# Side-chain replacements in a minibinder for an NLP/P60 protein

The target is an NLP/P60 protein from Eubacteriales, possibly a single domain of it: MITKYDEDKLNSLVENFRYARFRHNGRSLEEGLDCLGFLILVYKEFGIDLPSGDGFDVKSNWYRYDPERYLRGLQSLDGESVPFESLQTLDLVYFAINRGVVTHTGIMINSNEFAHVMLTRGFKISSIHGYWKVKFRGGIRLVT

The starting design is a 94-residue minibinder: SQPRREYNKLVAALEKFFKKYGLDLAAFERVVDKVAGEPLATQTQAVIDFMNDVIDTAPLTGKQKKEASLVVFELSLLLQEVIADVAETGVDPN

In silico complex, binder last:
Amino acid sequence: MITKYDEDKLNSLVENFRYARFRHNGRSLEEGLDCLGFLILVYKEFGIDLPSGDGFDVKSNWYRYDPERYLRGLQSLDGESVPFESLQTLDLVYFAINRGVVTHTGIMINSNEFAHVMLTRGFKISSIHGYWKVKFRGGIRLVT
Amino acid sequence: SQPRREYNKLVAALEKFFKKYGLDLAAFERVVDKVAGEPLATQTQAVIDFMNDVIDTAPLTGKQKKEASLVVFELSLLLQEVIADVAETGVDPN
């Protein structure tokens, strides 16, 4: 179980991203973030360094040349797989949206909602239910 | 709407791509025109499908495939956003 401190820390932290805009391969709040760049910055505050150059580098052309590369990178993380019904705050979630290829990720902020960065909307909090449940491909618990 | 503006920007980028490399711009424009009255998700999906066919079948160099694939990937991100918006609100973001 994550602590109340961890929940408060995450909620305070994600507030800093409320006006974040999308930038392909973006890795800073000031210049913009893509979905992975957002998670890299958030998880770093919990002592977790997501690899950005080994299989998590979201280059726009990777899904044409090696469509399973992103999924392999996510599944190689040192964390436990989390089924949809067990999702909780700080779990990483990933989605297979375009033709079954995993192209999007986010972080749970409670048992029902996740934070992510979208192309035109920028930072957004979305329900994990409905549309996102249909596209849900897996969860990873990196913070214990 | 922001999704409509982004679609228009990405379509314009593809028109420039076709002109730059002497590809069949007229075939591309026919696809865009054919779906222009449809919901934005349908328009975006049609452009993605056409471009994936071009990438798979046209005699493009590796550099040209990478250039086109960048735009198609951004179109796929747009598509997921539009579909999510419609599912949450019931409104097509034309």

The site on the target mixes aromatic and other nonpolar side chains (Y63, I97, M118, Y131, W132) with positive charges (R64, R99, R121, K124), and includes a loop running from M118 to R121. The binder meets it mainly through helix 4, with help from helices 1 and 3.

Every structure and binding outcome here is computed rather than measured. Each candidate is built from the best design so far and compared with it.

## L78→E

Does L78→E strengthen binding to the target?

Prediction: No, binding gets weaker. The leucine, on helix 4, rests against target L119, and with glutamate the complex cannot be modelled reliably. A charge is probably a poor partner for that nonpolar side chain. L78 stays.

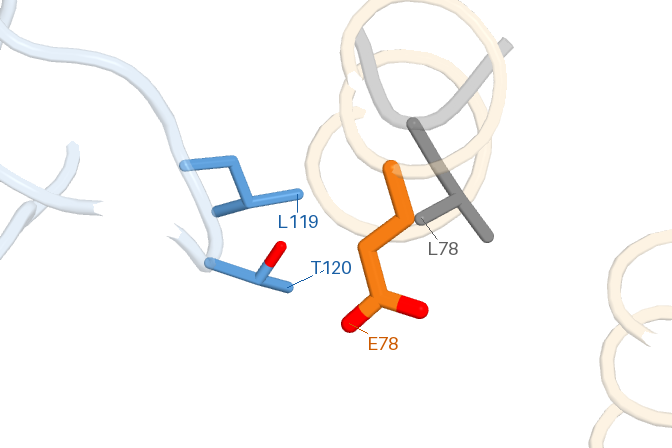
L78→E near target L119 and T120, with the old side chain in gray, the new one in orange and target residues in blue. In every panel, a dashed line is a polar contact in that particular model; the text counts only contacts that most of the models share.

## Q2→P

How does Q2→P stack up against the best design so far?

Prediction: Ahead of it. At the start of helix 1, glutamine only grazes target R21, T120 and R121, and proline grazes the last two. These contacts don't explain the gain, though proline often suits a helix's first turn. P2 is carried forward.

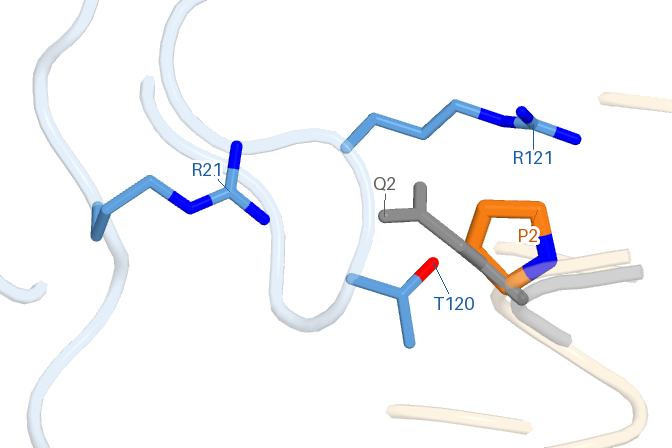
Q2→P with target R21, T120 and R121.

## E88→Y

Is the E88→Y candidate a stronger binder?

Prediction: No, it's far weaker. This helix 4 glutamate forms a salt bridge with target K124, while the tyrosine version has no dependable placement on the target. Lost charge pairing, added bulk or both may be responsible. E88 stays.

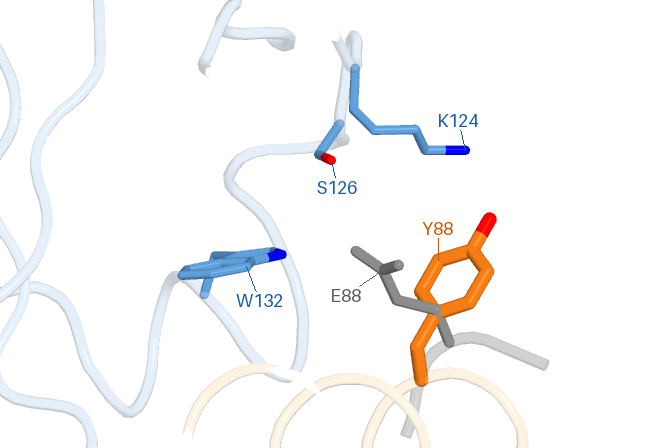
E88→Y with target K124, S126 and W132.

## E81→V and A87→I

Are E81→V and A87→I together a gain or a loss for binding?

Prediction: Seemingly a large loss. On helix 4, binder E81 hydrogen-bonds to the backbone of target L119, T120 and R121, and to the T120 side chain, and pairs with R121's charge. Binder A87 lies against target Y131.

No convincing complex emerges with the pair, which is dropped. Valine cannot make E81's polar bonds, but isoleucine may also crowd the target's tyrosine, so the blame cannot be divided.

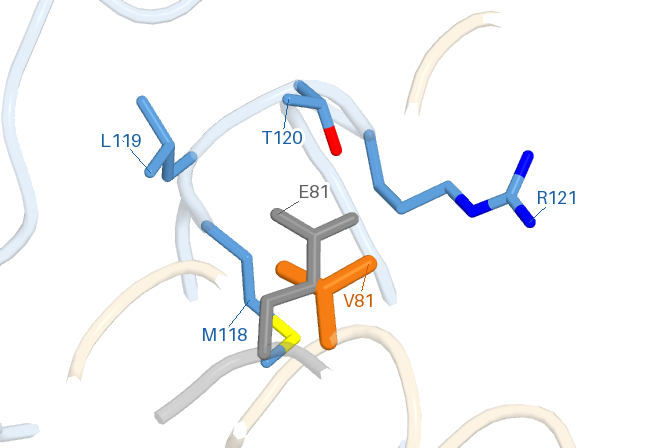
E81→V with the target loop from M118 to R121.

## N52→D

Does N52→D make a better, worse or equivalent binder?

Prediction: Equivalent. On helix 3, asparagine hydrogen-bonds to target R64, whereas aspartate forms salt bridges with R64 and R99. Binder I55 also meets R64, but binder L77 and L78 lose their packing against target F22 and L119, respectively. These changes may cancel out, and the candidate is set aside.

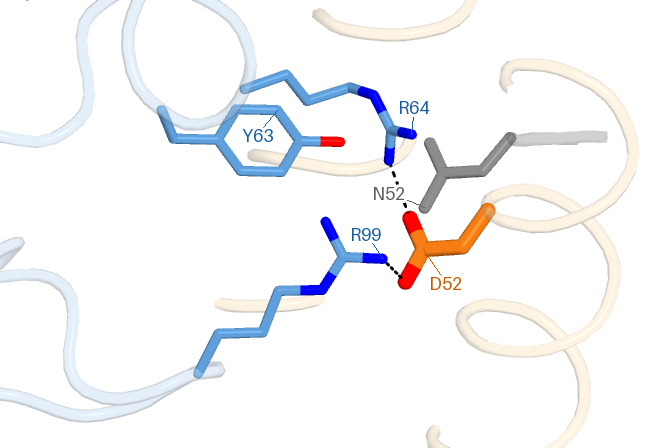
N52→D with target Y63, R64 and R99.

## L70→Y

In what direction, if any, does L70→Y move binding?

Prediction: It stays put. Leucine on helix 4 touches target S60. Tyrosine keeps that contact and also reaches target H24, but the extra surface apparently adds little. L70 stays.

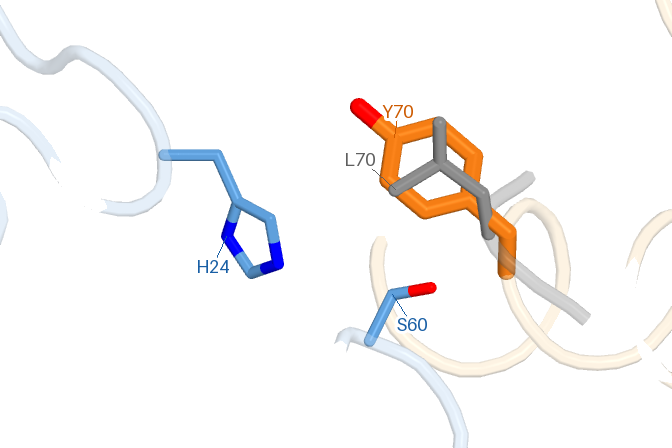
L70→Y with target H24 and S60.

## Q80→M

Does Q80→M strengthen binding?

Prediction: Yes, it does. Glutamine on helix 4 touches target I97 and hydrogen-bonds to T103. Methionine gives up that bond and nestles among target I97, H104, M118 and W132. A flexible, nonpolar side chain seems to suit this largely hydrophobic pocket. M80 is carried forward.

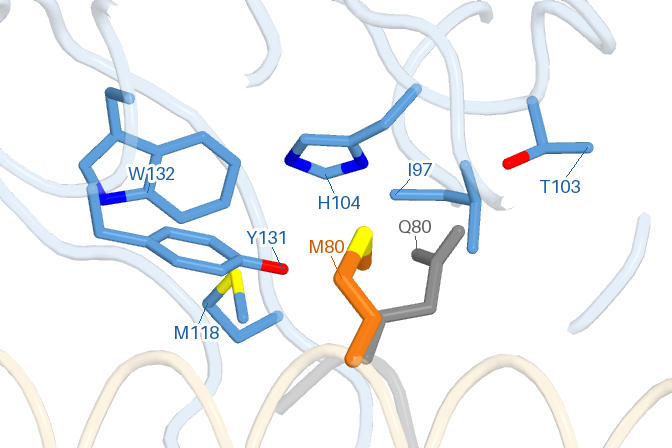
Q80→M with target I97, T103, H104, M118, Y131 and W132.

## M80→S

How does M80→S compare with the best design so far?

Prediction: Behind it. Serine still touches target I97 and hydrogen-bonds to Y131, but it no longer reaches H104, M118 or W132. As with glutamine, a polar bond seems to be worth less here than a filled pocket. M80 stays.

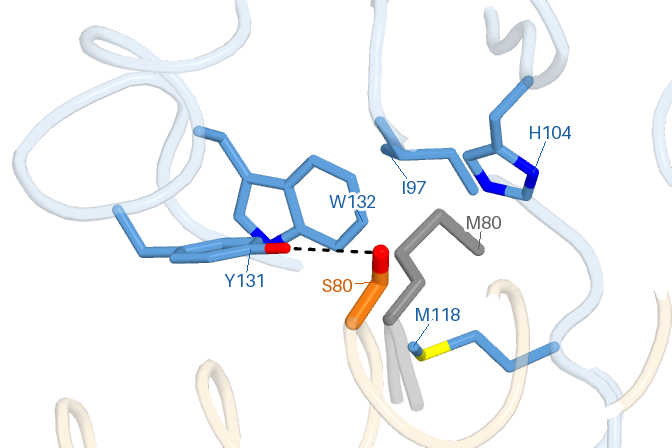
M80→S with target I97, H104, M118, Y131 and W132.

## N52→D and I83→E

Is the candidate with N52→D and I83→E a stronger binder?

Prediction: Yes, far stronger. On helix 4, glutamate keeps isoleucine's packing against target Y131 and adds a hydrogen bond to it. Binder D52 only brushes target R64, where asparagine makes a hydrogen bond, and binder D85 loses its salt bridge to target K124.

N52→D alone is neutral in an earlier background, which points toward E83, but I83→E is not tested alone and the two may cooperate. Both are carried forward.

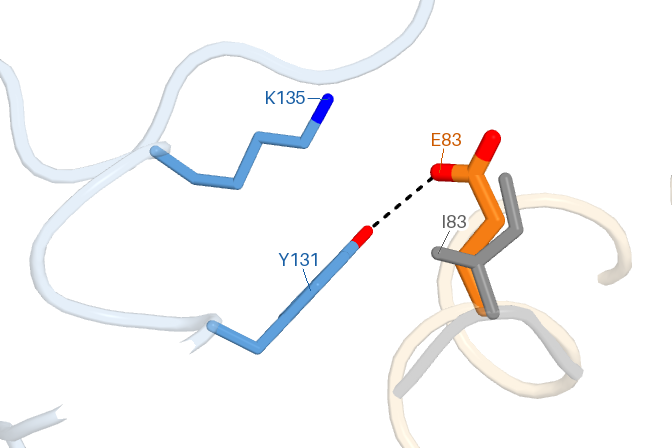
I83→E with target Y131 and K135.

## I55→S

Is I55→S a gain or a loss for binding?

Prediction: Seemingly neither; a wash. In this design the helix 3 isoleucine has no lasting contact with the target, and serine only skims target R64 and Y65. Target Y63 gains packing from binder V72 and loses a hydrogen bond from binder S76, perhaps an even trade. I55 stays.

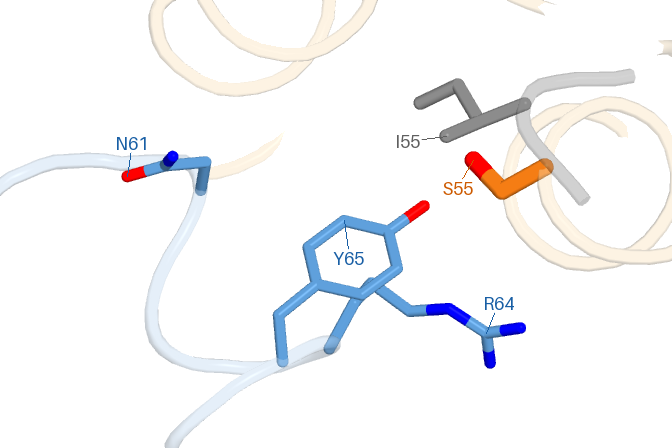
I55→S with target N61, R64 and Y65.

## E74→R and E81→K

Do E74→R and E81→K make a better, worse or equivalent binder?

Prediction: A far worse binder. On helix 4, E74 lightly touches target H24 and L119, while E81 holds the target's M118 to R121 loop. With both charges reversed, the binder finds no reliable position.

Lysine cannot accept hydrogen bonds as glutamate does and probably repels target R121, though the arginine may contribute too. Neither replacement is kept.

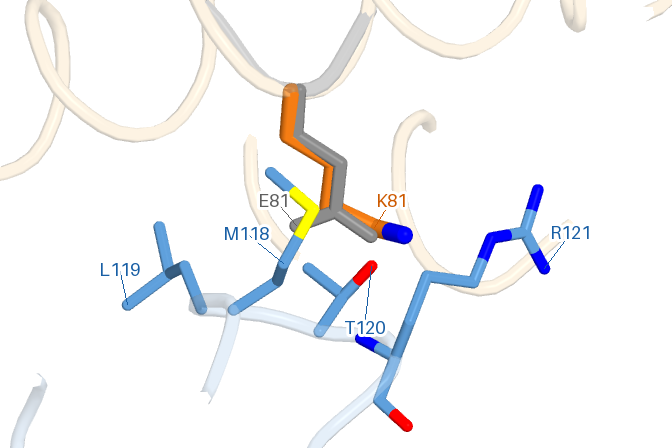
E81→K, laid onto the earlier design's pose, with target M118, L119, T120 and R121.

## D56→L

Which way, if any, does D56→L move binding?

Prediction: Neither way. The helix 3 aspartate forms a salt bridge with target R64, and leucine makes no persistent contact. That bridge appears dispensable, possibly because binder D52 now leans against the same arginine. D56 stays.

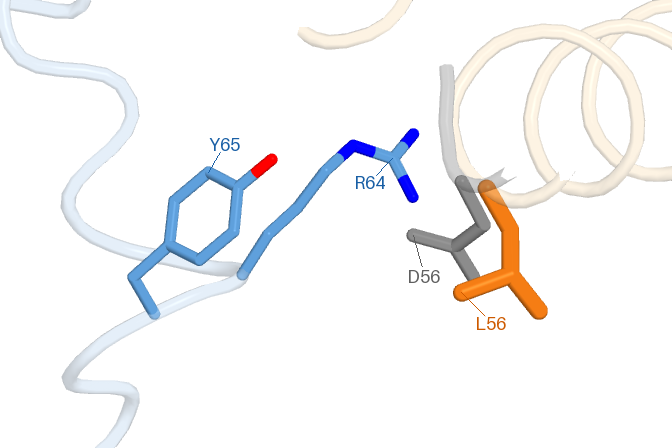
D56→L with target R64 and Y65.

## D52→S and E83→G

Do D52→S and E83→G strengthen binding?

Prediction: No, binding gets weaker. Serine loses aspartate's faint contact with target R64, and glycine gives up the hydrogen bond and most of the packing with target Y131. Glycine also tends to destabilize helices. Position 83 is thus the likelier cause, although the pair does not isolate it. Both replacements are dropped.

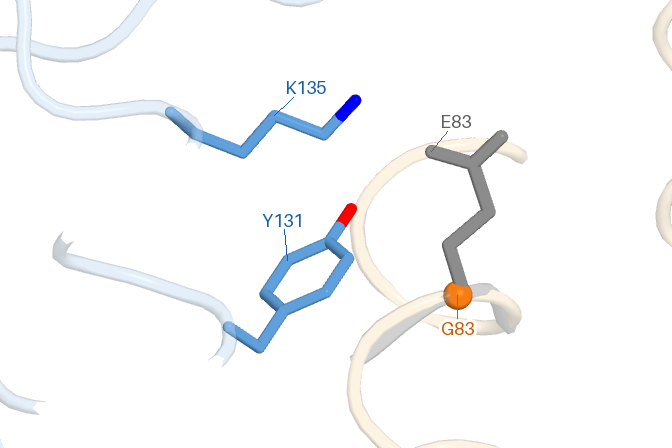
E83→G with target Y131 and K135.

## A87→L

How does A87→L stack up against the best design so far?

Prediction: Behind it. Both side chains sit against target Y131, and the candidate even adds hydrogen bonds from binder D52 to target R64 and binder E88 to target W132. The contacts don't account for the loss; a small residue may simply fit better. A87 stays.

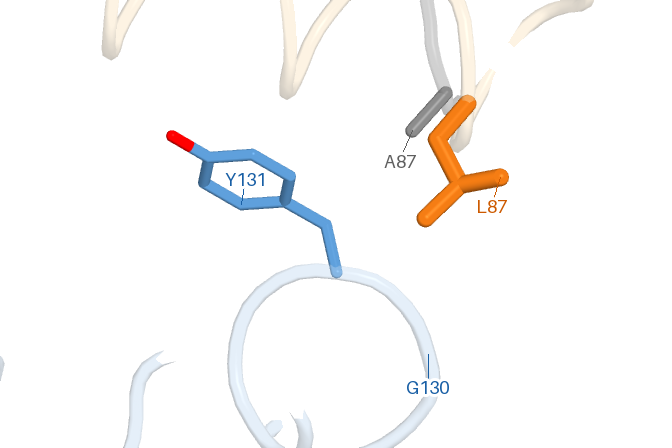
A87→L with target G130 and Y131.

## D53→N

Is the D53→N candidate a stronger binder?

Prediction: No, it binds about as well. Neither side chain at this helix 3 position keeps in contact with the target, which probably explains why removing the charge matters little. D53 stays.

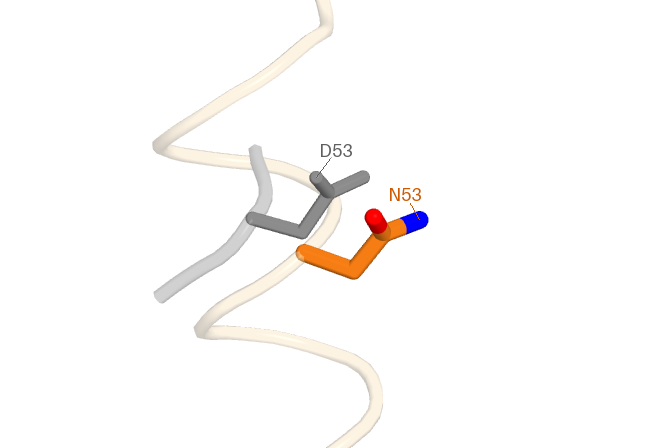
D53→N, with no target residue near enough to be drawn.

## D85→E

Is D85→E a gain or a loss for binding?

Prediction: Seemingly a gain. Either acid on helix 4 forms a salt bridge with target R121. With the longer glutamate, R121 loses its bridge to binder E81 and gains packing from binder P2, while binder D52 adds a backbone hydrogen bond with target R64. The extra reach may let R121 settle more comfortably. E85 is carried forward.

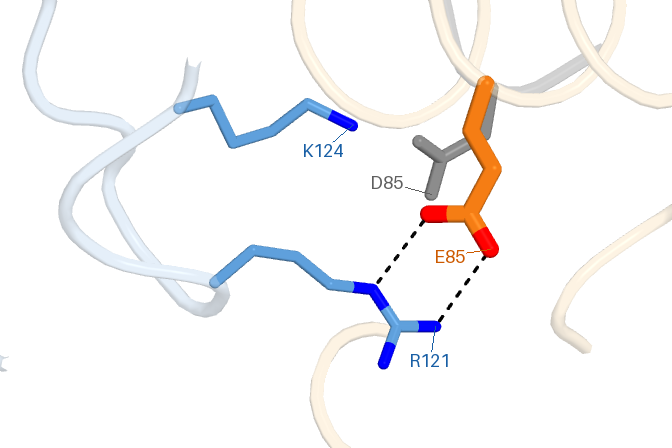
D85→E with target R121 and K124.

## K66→E

Is the K66→E binder better, worse or equivalent?

Prediction: Equivalent. Lysine on helix 4 has no regular partner on the target. Glutamate touches target N61, while binder F73 loses contact with target V58. Charge seems to matter little at this position, and K66 stays.

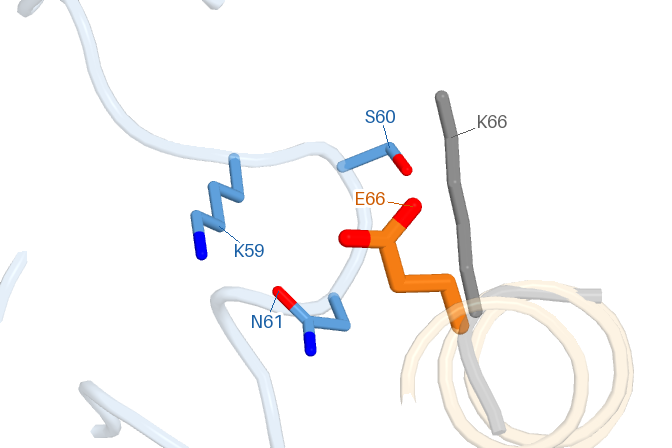
K66→E with target K59, S60 and N61.

## D52→Q and K66→Y

In what direction, if any, do D52→Q and K66→Y move binding?

Prediction: It stays about where it is. Binder D52 now has salt bridges with target R64 and R99, plus its backbone hydrogen bond, whereas glutamine merely rests against R99. Tyrosine, replacing an unengaged lysine, just grazes target V58 and R64. Unless the replacements offset each other, those bridges seem to add little. Neither is kept.

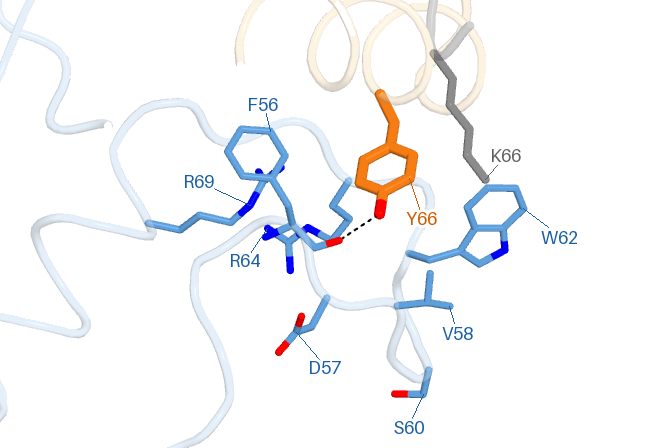
K66→Y with nearby target residues, including V58, S60, W62 and R64.

## E85→P

Does E85→P strengthen binding?

Prediction: No, binding gets much weaker. Proline trades the salt bridge with target R121 for contact with target Y131. Binder E81 regains its bridge to R121, but binder P2 and P3 lose touch with that arginine, and binder E88 loses target K124. Proline within helix 4 probably distorts the backbone as well as removing a charge. E85 stays.

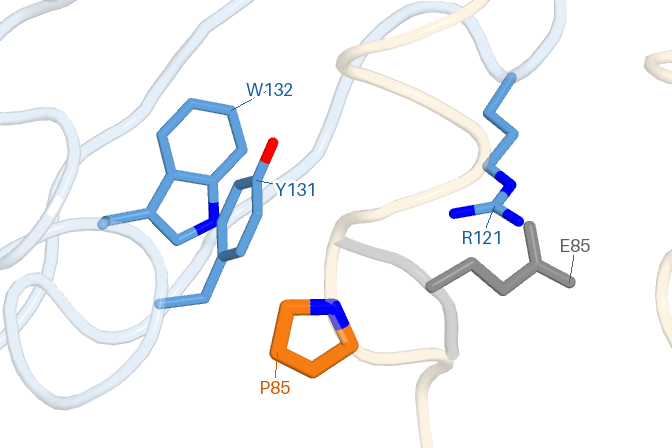
E85→P with target R121, Y131 and W132.

## The best design overall

The top candidate carries Q2→P, N52→D, Q80→M, I83→E and D85→E. It is predicted to bind far better than the start, with a confidently modelled interface.

Its sequence is: SPPRREYNKLVAALEKFFKKYGLDLAAFERVVDKVAGEPLATQTQAVIDFMDDVIDTAPLTGKQKKEASLVVFELSLLLMEVEAEVAETGVDPN

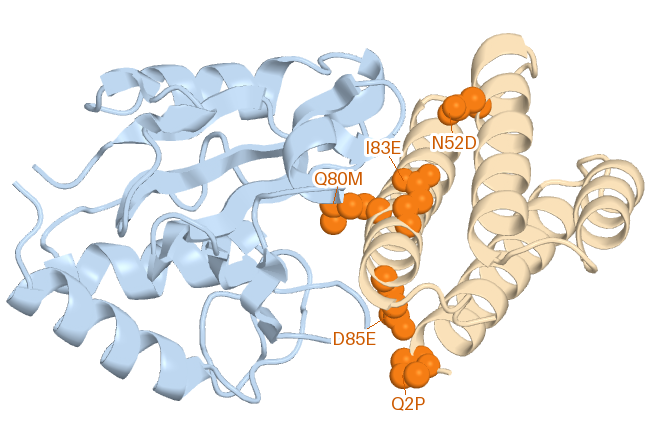
The whole final complex, with the target in pale blue, the binder in pale orange and side chains that differ from the start as orange spheres.

## What this target wants from a binder

The predictions favor an interface carried by helix 4, with acidic side chains around a nonpolar anchor. That anchor is binder M80, which fills the pocket of target I97, H104, M118 and W132 and outranks both polar alternatives. Among the binder's glutamates, E81 hydrogen-bonds to the target's L119 to R121 backbone, E83 to target Y131, and E85 and E88 pair with target R121 and K124. The evidence for positions 81 and 83 comes from paired replacements, so it is less direct.

The models also favor leucine over glutamate at binder position 78, alanine over leucine at 87, and proline over glutamine at 2. Positions 52, 53, 55, 56, 66 and 70 look more forgiving, and an extra contact there need not improve predicted binding.

What the predictions discourage is shrinking the anchor, removing or reversing the negative charges from position 81 to 88, adding bulk at 87, and putting proline inside helix 4.